# Fitting a two-helix minibinder to a clostridial sigma factor

A protein surface that mixes oily and charged side chains sets a binder two tasks at once: it has to cover the hydrocarbon without stranding the charges away from water. The site here is such a surface, formed mostly by helices of a Sigma-70 family RNA polymerase sigma factor from Clostridia. Every structure and binding change below is computed by a structure prediction model, and none is measured.

Target sequence: MDRLQDEQLVELCLQGKREAFEVLVKRYERQIFSLAYRLTNNYDDAVDLAQEVFLHLFRVLDKFDGDRKFFPWMYRIATNVCYNALKKRPKEFLPLDNVIEFTSLTSDQPEACFESKEIQETVHKAIAELPENFRVPMVLKYLEDMSYQQISEVMNLPVSTIETRLYRGRILLQKRLSNLVERGAKSGLSRG

Starting binder, 63 residues: MIELPPLDSLSPREWVRARLRAVAEFFRRGDSPDFEPGSPADYARRIWRLFYEILGRPNPYER

In silico complex, binder last:
């Protein structure tokens, strides 16, 4: 069963073969959790959100068009579930506390560690303040390393629209990052 | 670390939640190798790349 294509597993799931559902969950659980975590920056919220994604997928699996690829369809649902859950929360930036405590990579280099944490907080804050139309493509492109074509398929938008949103998203992010860097310099984050 | 009872011993909701709690614990403990996709090191590298690319500066960690 592990060698079956996703589309074959979906058909088996619809026939009541729950082992096929198990294979699909195991195949995508880390990717779906990672998406949820990068959007919430909270482990408990990410578990809740990822569970909602899989439960919703199970409920709408019969709407999948077997002539199309499963992964783009599934990931579109995942991003929509996550996106809608974020809309229900206050439109503030995502919490950064878990990212700060998660700095095992620079323990031997205090100078690099301080710069890395400040950069992470700055970028996270800037991304969280982007309008939703730009935030999702920016996260998918730069934090999930997806191609324009993959993002287009997941979001069900033309590649030209994805390119425009990424272009404008980068401009907005540049303004936010430049402003935050200038503010940091004024507050004494300069060499002094 | 993601070893669970068979699906027929748990409802689909319970089974999925148990799996995702195991995935979350895996990420929390940092048991993944350096720079594996989704690891803390991988996330930091992506943040650094984005920061330098947006500001138009060369990335010192990719030279």
């Amino acid at each position: 069963m592990d060698r079956l294509q996703d589309e074959q597993l979906v058909e088996l799931c619809l026939q009541g073969k729950r082992e096929a559902f198990e294979v699909l969950v195991k195949r995508y659980e880390r990717q779906i959790f990672s998406l949820a975590y990068r959007l919430t920056n909270n482990y408990d919220d990410a578990v809740d959100l990822a569970q909602e994604v899989f439960l919703h997928l199970f409920r709408v699996l019969d709407k999948f068009d077997g002539d199309r690829k499963f992964f783009p369809w599934m990931y579109r649902i995942a991003t929509n579930v996550c996106y809608n859950a974020l809309k229900k929360r206050p439109k503030e930036f995502l919490p950064l506390d878990n990212v700060i405590e998660f700095t095992s990579l620079t323990s031997d280099q205090p100078e690099a560690c301080f710069e890395s944490k400040e950069i992470q907080e700055t970028v996270h804050k800037a991304i969280a303040e982007l309008p939703e139309n730009f935030r999702v493509p920016m996260v998918l492109k730069y934090l999930e390393d997806m191609s324009y074509q993959q993002i287009s398929e997941v979001m069900n938008l033309p590649v030209s629209t994805i390119e425009t949103r990424l272009y404008r998203g980068r401009i907005l992010l540049q303004k936010r990052l430049s402003n935050l860097v200038e503010r940091g310099a004024k507050s004494g984050l300069s060499r002094g | 670390m993601i070893e669970l009872p068979p699906l027929d011993s748990l409802s689909p909701r319970e089974w999925v939640r148990a799996r995702l709690r195991a995935v979350a614990e895996f990420f929390r403990r940092g048991d993944s190798p350096d720079f594996e996709p989704g690891s803390p090191a991988d996330y930091a590298r992506r943040i650094w790349r984005l920061f330098y690319e947006i500001l138009g500066r060369p990335n010192p960690y990719e030279r």

The binder's first helix lies along target F21, F33, Q51 and F54, and its second along target I119, V123, L143 and L177. Each mutant is compared with the template, the best design so far. Mutations are always in the binder, and target residues are labelled as such.

## 1. Y43F/W48E

Y43F/W48E is predicted to be advantageous. Without its hydroxyl, residue 43 loses a hydrogen bond to target H124 but still rests against target R38 and L143. E48 keeps tryptophan's contact with target S116 and I119 and adds a hydrogen bond to S116, which may suit this partly polar spot. Their separate contributions are unknown, and both enter the template.

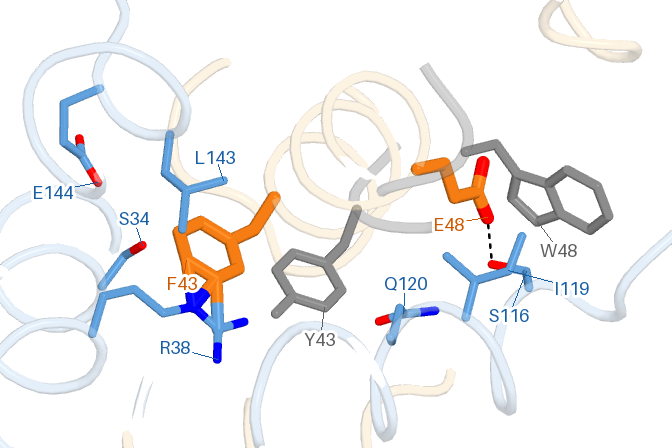
Y43F/W48E near target R38, S116, I119 and L143, with old side chains gray, new ones orange and target residues blue. These views use one predicted model apiece and draw its polar contacts as dashes; the text follows the consensus of the predictions, so the two can differ.

## 2. E36M/E48I

The model tolerates E36M/E48I, with little change in predicted binding. M36 gives up the loop's salt bridge to target R30 and finds no lasting partner. I48 trades the hydrogen bond to target S116 for contact with target F102. Either these polar links matter little or the new packing offsets them. The template stands.

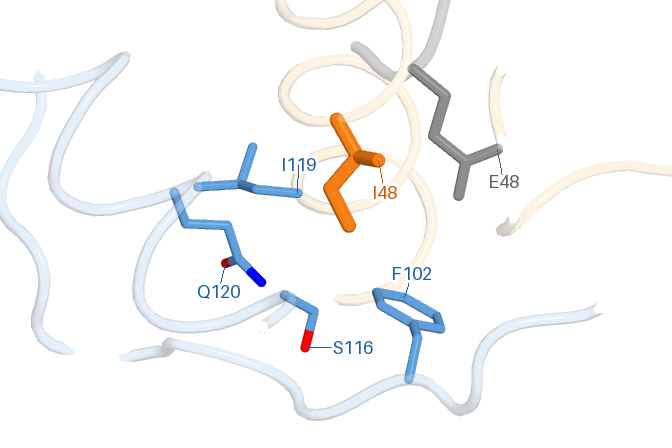
E48I beside target F102, S116, I119 and Q120.

## 3. L7S/S39T/F43Y/E48F

L7S/S39T/F43Y/E48F is about as likely to bind as the template, by the model, and is not kept. S7 replaces leucine's packing on target R18 and F21 with a backbone hydrogen bond to R18, while T39 has no stable contact. Y43 regains its hydrogen bond to target H124, and F48 lies against target F102, S116, I119 and Q120. Position 48 seems to accept quite different chemistries.

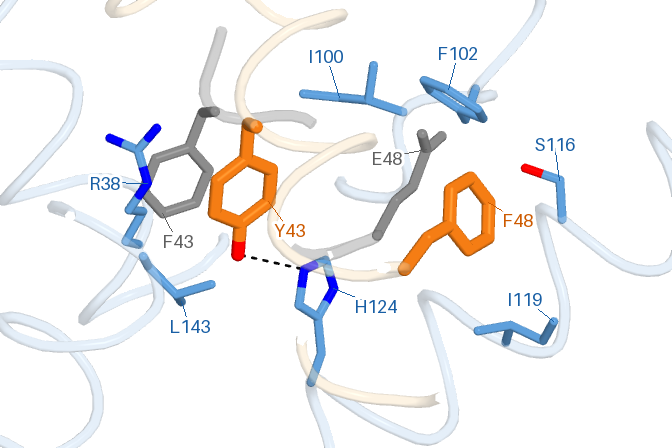
F43Y/E48F among target R38, F102, S116, I119 and H124.

## 4. L20D/R46H/E48A/R49Y

L20D/R46H/E48A/R49Y is predicted to be severely damaging and is dropped. The model cannot place this mutant reliably, so only the old contacts offer clues. L20 nestles against target A50, Q51 and F54, where a carboxylate would probably be costly to bury. However, the other mutations also remove side chains that engage target L143, S116 and D145, so the cause is unresolved.

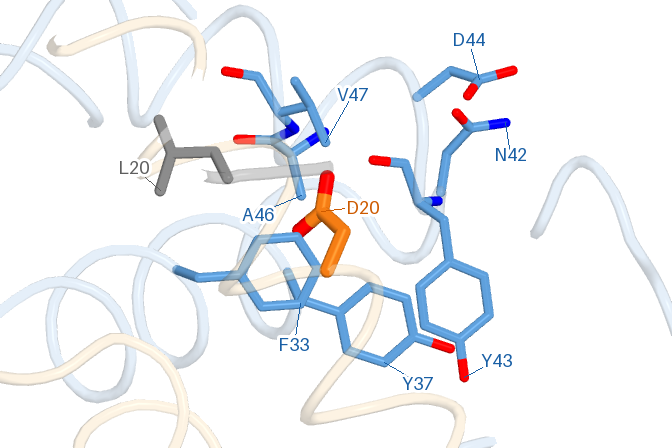
L20D, with the mutant laid onto the earlier design's pose, near target F33, Y37, A46 and V47.

## 5. R21E/P60Q

Predicted binding hardly moves with R21E/P60Q. R21 only grazes target D44 and V47, and glutamate still grazes V47, which may explain why reversing the charge has so little apparent effect. Q60 picks up contact with target C113, while L7 slips off target R18 and F21. Neither mutation is carried forward.

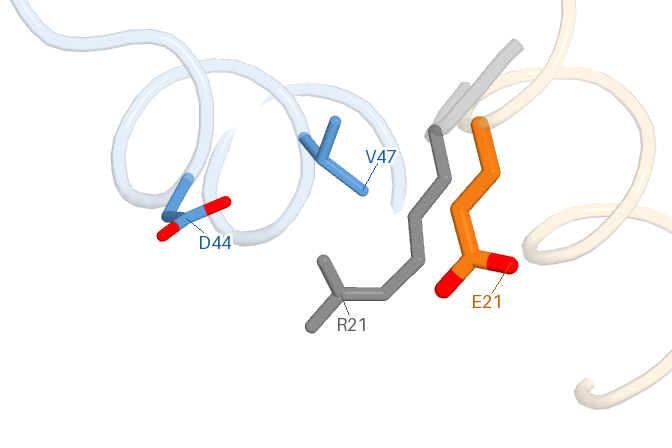
R21E beside target D44 and V47.

## 6. V16I/I47L

V16I/I47L is more likely to bind, by the model. I16 stays on target Q51 and F54 and exchanges target F21 for L55. L47 keeps target Q120 and V123 and extends to H124 and L143. Leucine branches farther from the backbone than isoleucine, plausibly letting it fill more of this pocket, though the pair is only tested together. This becomes the template.

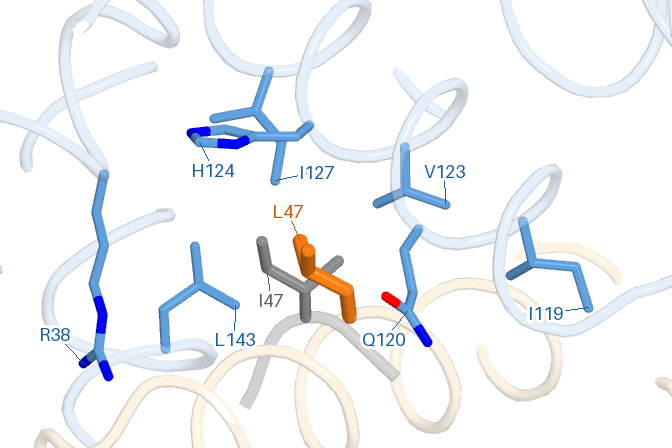
I47L among target Q120, V123, H124 and L143.

## 7. E53D/I54G

The prediction for E53D/I54G is damaging. Aspartate, a methylene shorter, loses the salt bridge that E53 makes with target R170. G54 merely brushes target Q174, whereas isoleucine covers target R170, L173, Q174 and L177. Glycine also tends to destabilize helices, so this end of helix 2 may lose both grip and shape. The template is unchanged.

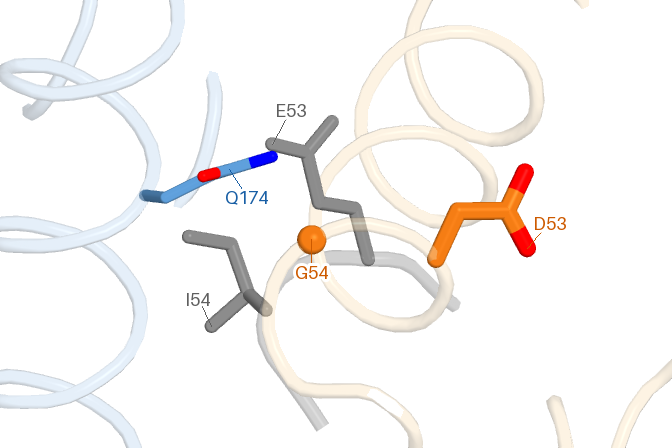
I54G/E53D near target Q174, with the old binder laid onto the new pose.

## 8. S32D/S39T/A44R

S32D/S39T/A44R is predicted to be neutral. Neither D32 nor T39 settles against the target. R44 touches target Q120 just as alanine does, so its extra length and charge appear to find no new partner. The mutant is set aside.

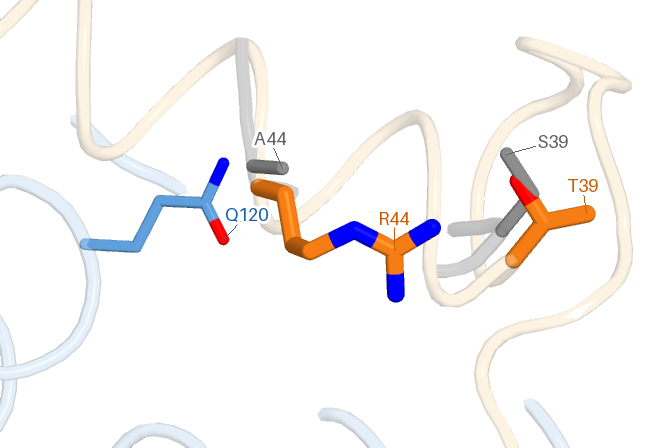
A44R/S39T, with target Q120.

## 9. L7R/V23F

By the model, L7R/V23F is less likely to bind, and it is discarded. R7 forms a salt bridge with target E22 but also sits near the like charge of target K26. F23 retains target R30 and F33 and loses E29. Nearby, binder F26 leaves target R30 and binder F27 leaves target S34, suggesting that the ring crowds a space better sized for valine.

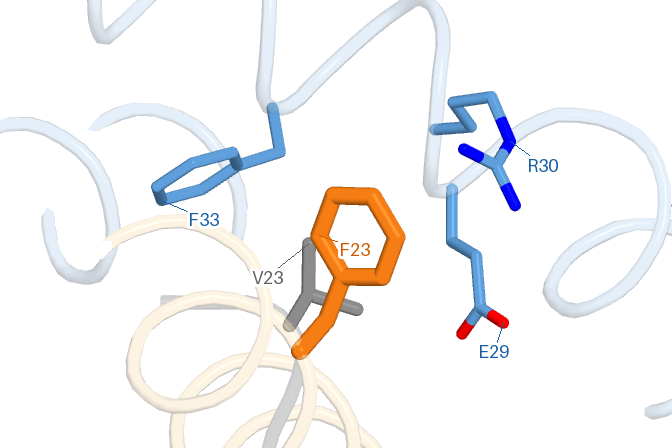
V23F beside target E29, R30 and F33.

## 10. L7E/R17A/L20E/I54L

With L7E/R17A/L20E/I54L, predicted binding falls sharply and the template stays. No trustworthy arrangement of the complex emerges. Alanine cannot supply R17's salt bridge to target D48 or its hydrogen bond to target Q51, and E20 again puts an acid in place of the leucine against target F54. Both are plausible causes, but neither can be separated from the changes at 7 and 54.

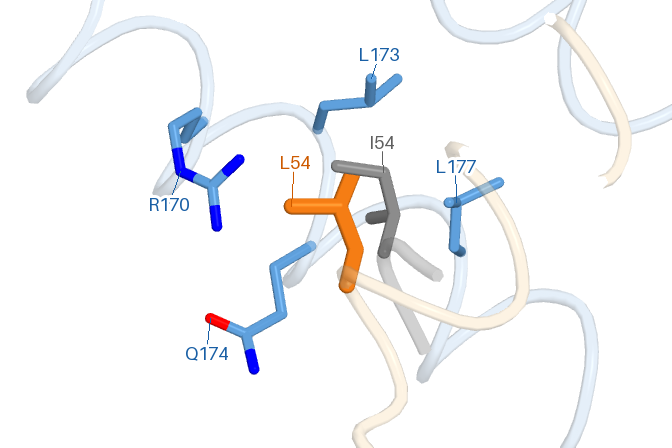
I54L near target R170, L173, Q174 and L177.

## 11. F27L/R57Y

F27L/R57Y is predicted to be damaging. L27 holds target F33 but no longer reaches S34, perhaps because it lacks the ring's broad face. Y57 rests on target V181, which arginine only skims, while binder Y61 loses its hydrogen bond to target S116. The pair is not kept.

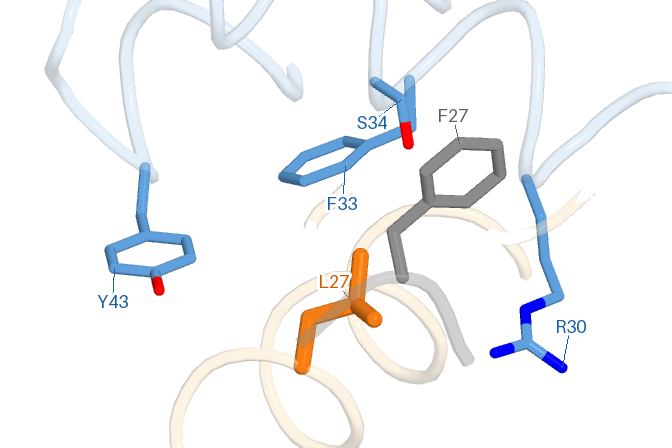
F27L near target R30, F33, S34 and Y43, with the old binder laid onto the new pose.

## 12. L47V/E48D/I54L

The model finds L47V/E48D/I54L less likely to bind. V47 falls short of target H124 and L143, and D48 loses target S116 while keeping a hydrogen bond to Q120. L54 touches the same target residues as isoleucine and adds a backbone hydrogen bond to Q174. The shortened side chains are therefore the more evident suspects. The template holds.

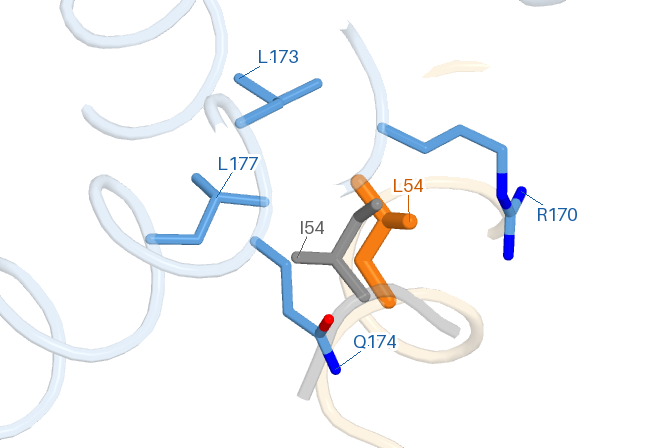
I54L against target R170, L173, Q174 and L177.

## 13. W15F/F27W/A44R/F51Y

W15F/F27W/A44R/F51Y comes out as advantageous in the prediction. F15 preserves contact with target E22, V25 and K26, and R44 with target Q120. W27 spreads beyond target F33 and S34 to target Y37 and Y43. Y51 keeps target I119, V123 and L177 but sheds F102, F114 and V181. The indole's wider reach into an aromatic cluster is an appealing explanation, though it is not isolated. All four join the template.

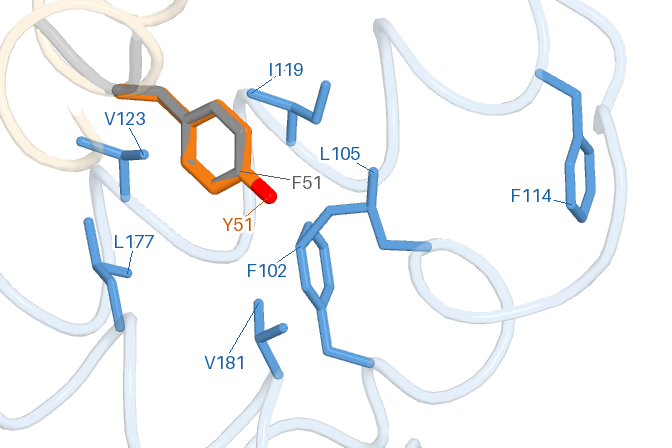
F51Y among target F102, F114, I119, V123, L177 and V181.

## 14. L20Y/F43Q

L20Y/F43Q is far less likely to bind, by the model, and is dropped. Y20 keeps leucine's partners, adds target F33 and hydrogen-bonds to the backbone of target E29. Yet binder P12, R13 and I16 each lose a contact, as if the ring wedges helix 1 out of place. Q43 retains only target R38, abandoning target Y37, H124 and L143. Both changes could contribute.

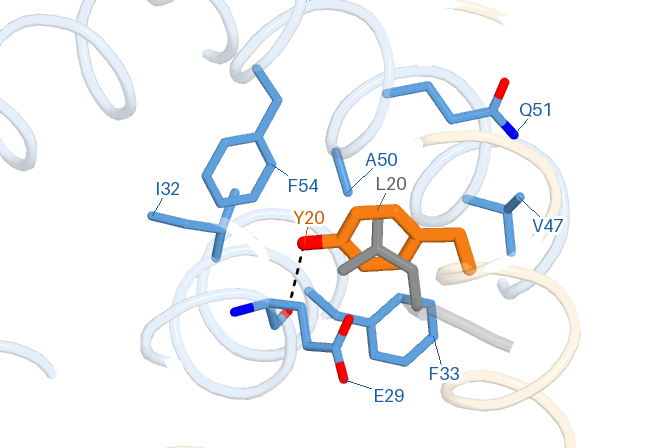
L20Y among target E29, F33, A50, Q51 and F54.

## 15. S39T/F43Y/Y61R

For S39T/F43Y/Y61R, the predicted effect is advantageous, and all three enter the template. T39 just brushes target R30. Y43 gives up target L143 but hydrogen-bonds to H124, and R61 moves from target A112 to a hydrogen bond with S116. Elsewhere, binder D34 gains a salt bridge to target R30. S39T and F43Y also appear in neutral mutant 3, so the gain may depend on R61 or on the altered template.

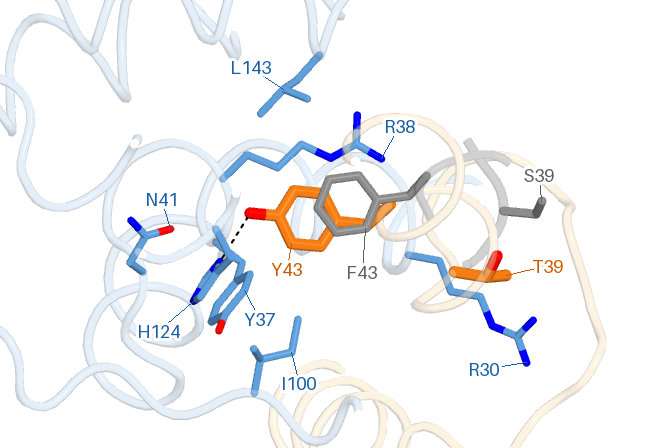
F43Y/S39T near target R30, Y37, R38, H124 and L143.

## 16. Y43M/L47I/L50I/E53R

The model rates Y43M/L47I/L50I/E53R as strongly damaging. M43 keeps only target R38, and I47 withdraws from target F102, H124 and L143. I50 gains target L143 but loses I127 and L173. R53 replaces the acid that pairs with target R170 with a like charge. The losses run along helix 2, with no single culprit established, and the template is retained.

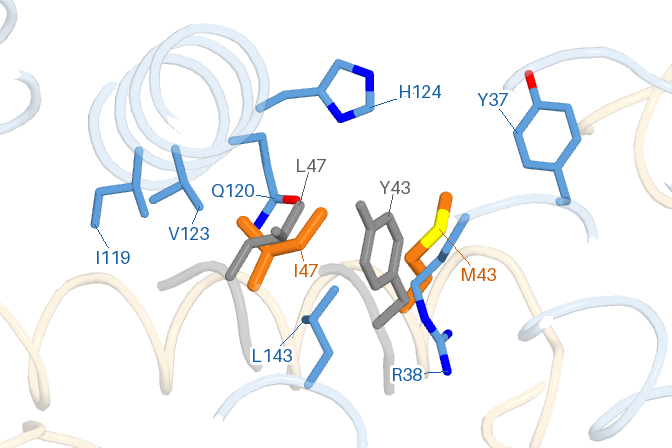
L47I/Y43M near target Y37, R38, V123, H124 and L143.

## 17. W27F/E53F/R57L

A large drop in predicted binding follows W27F/E53F/R57L, which is not kept. F27 loses target Y37. F53 lies against target Y142 and R170 but cannot form the salt bridge, and L57 has no regular partner. Binder D34 also loses its salt bridge to target R30. Earlier templates carry F27, which casts some suspicion on E53F, but the contacts do not fully explain so large a fall.

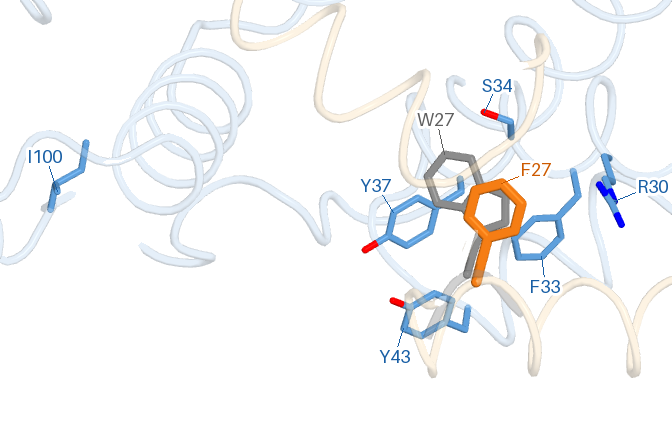
W27F beside target F33, S34, Y37 and Y43.

## 18. D42H/E62R

D42H/E62R is predicted to be tolerated, with no clear gain. H42 converts a salt bridge with target R38 into a hydrogen bond, which may be an adequate substitute. Position 62 stays clear of the target with either charge. The template remains as it is.

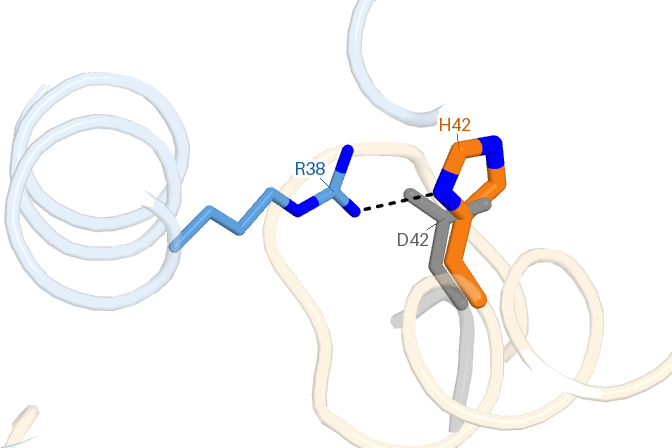
D42H beside target R38.

## The resulting design

Mutant 15 is the best overall. It has a confidently modelled interface and is predicted to be far more likely to bind than the start, from which it differs by W15F/V16I/F27W/S39T/A44R/I47L/W48E/F51Y/Y61R. Position 43 has returned to tyrosine.

Final binder: MIELPPLDSLSPREFIRARLRAVAEFWRRGDSPDFEPGTPADYRRRLERLYYEILGRPNPRER

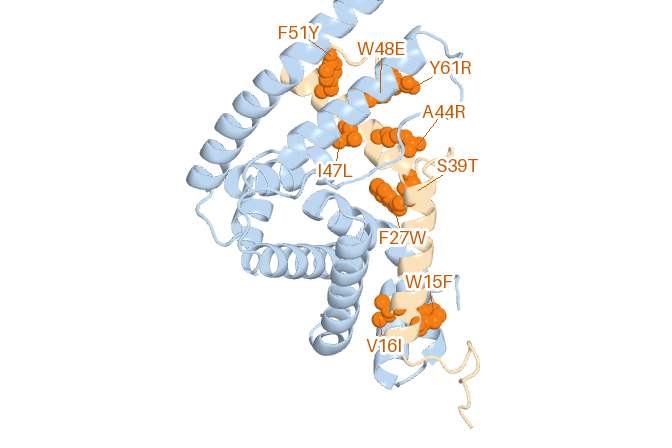
The final complex, with the target pale blue, the binder pale orange and side chains that differ from the start as orange spheres.

## What the target wants

Because every mutant combines mutations, these preferences are inferences. On binder helix 1, the predictions favor aliphatic I16 and L20 against target Q51 and F54, compact V23 beside target R30 and F33, and a broad aromatic at 27 reaching target F33, Y37 and Y43. R17 and R19 supply charges opposite target D48 and E29.

On helix 2, they favor phenylalanine or tyrosine at 43 beside target R38 and H124, and leucine at 47 reaching target H124 and L143. L50, an aromatic at 51 and I54 cover the hydrophobic stretch of target V123, L173 and L177, with glutamate at 53 long enough to meet target R170. Position 48 accepts glutamate, isoleucine or phenylalanine, and binder positions 21, 32, 36, 42, 60 and 62 also look permissive.

The changes to avoid are those found in mutants with poorer predicted binding: an acid or a bulky ring at 20, a ring at 23, a smaller side chain at 27, a non-aromatic at 43, a return to beta-branching at 47, loss of glutamate at 53 and glycine at 54.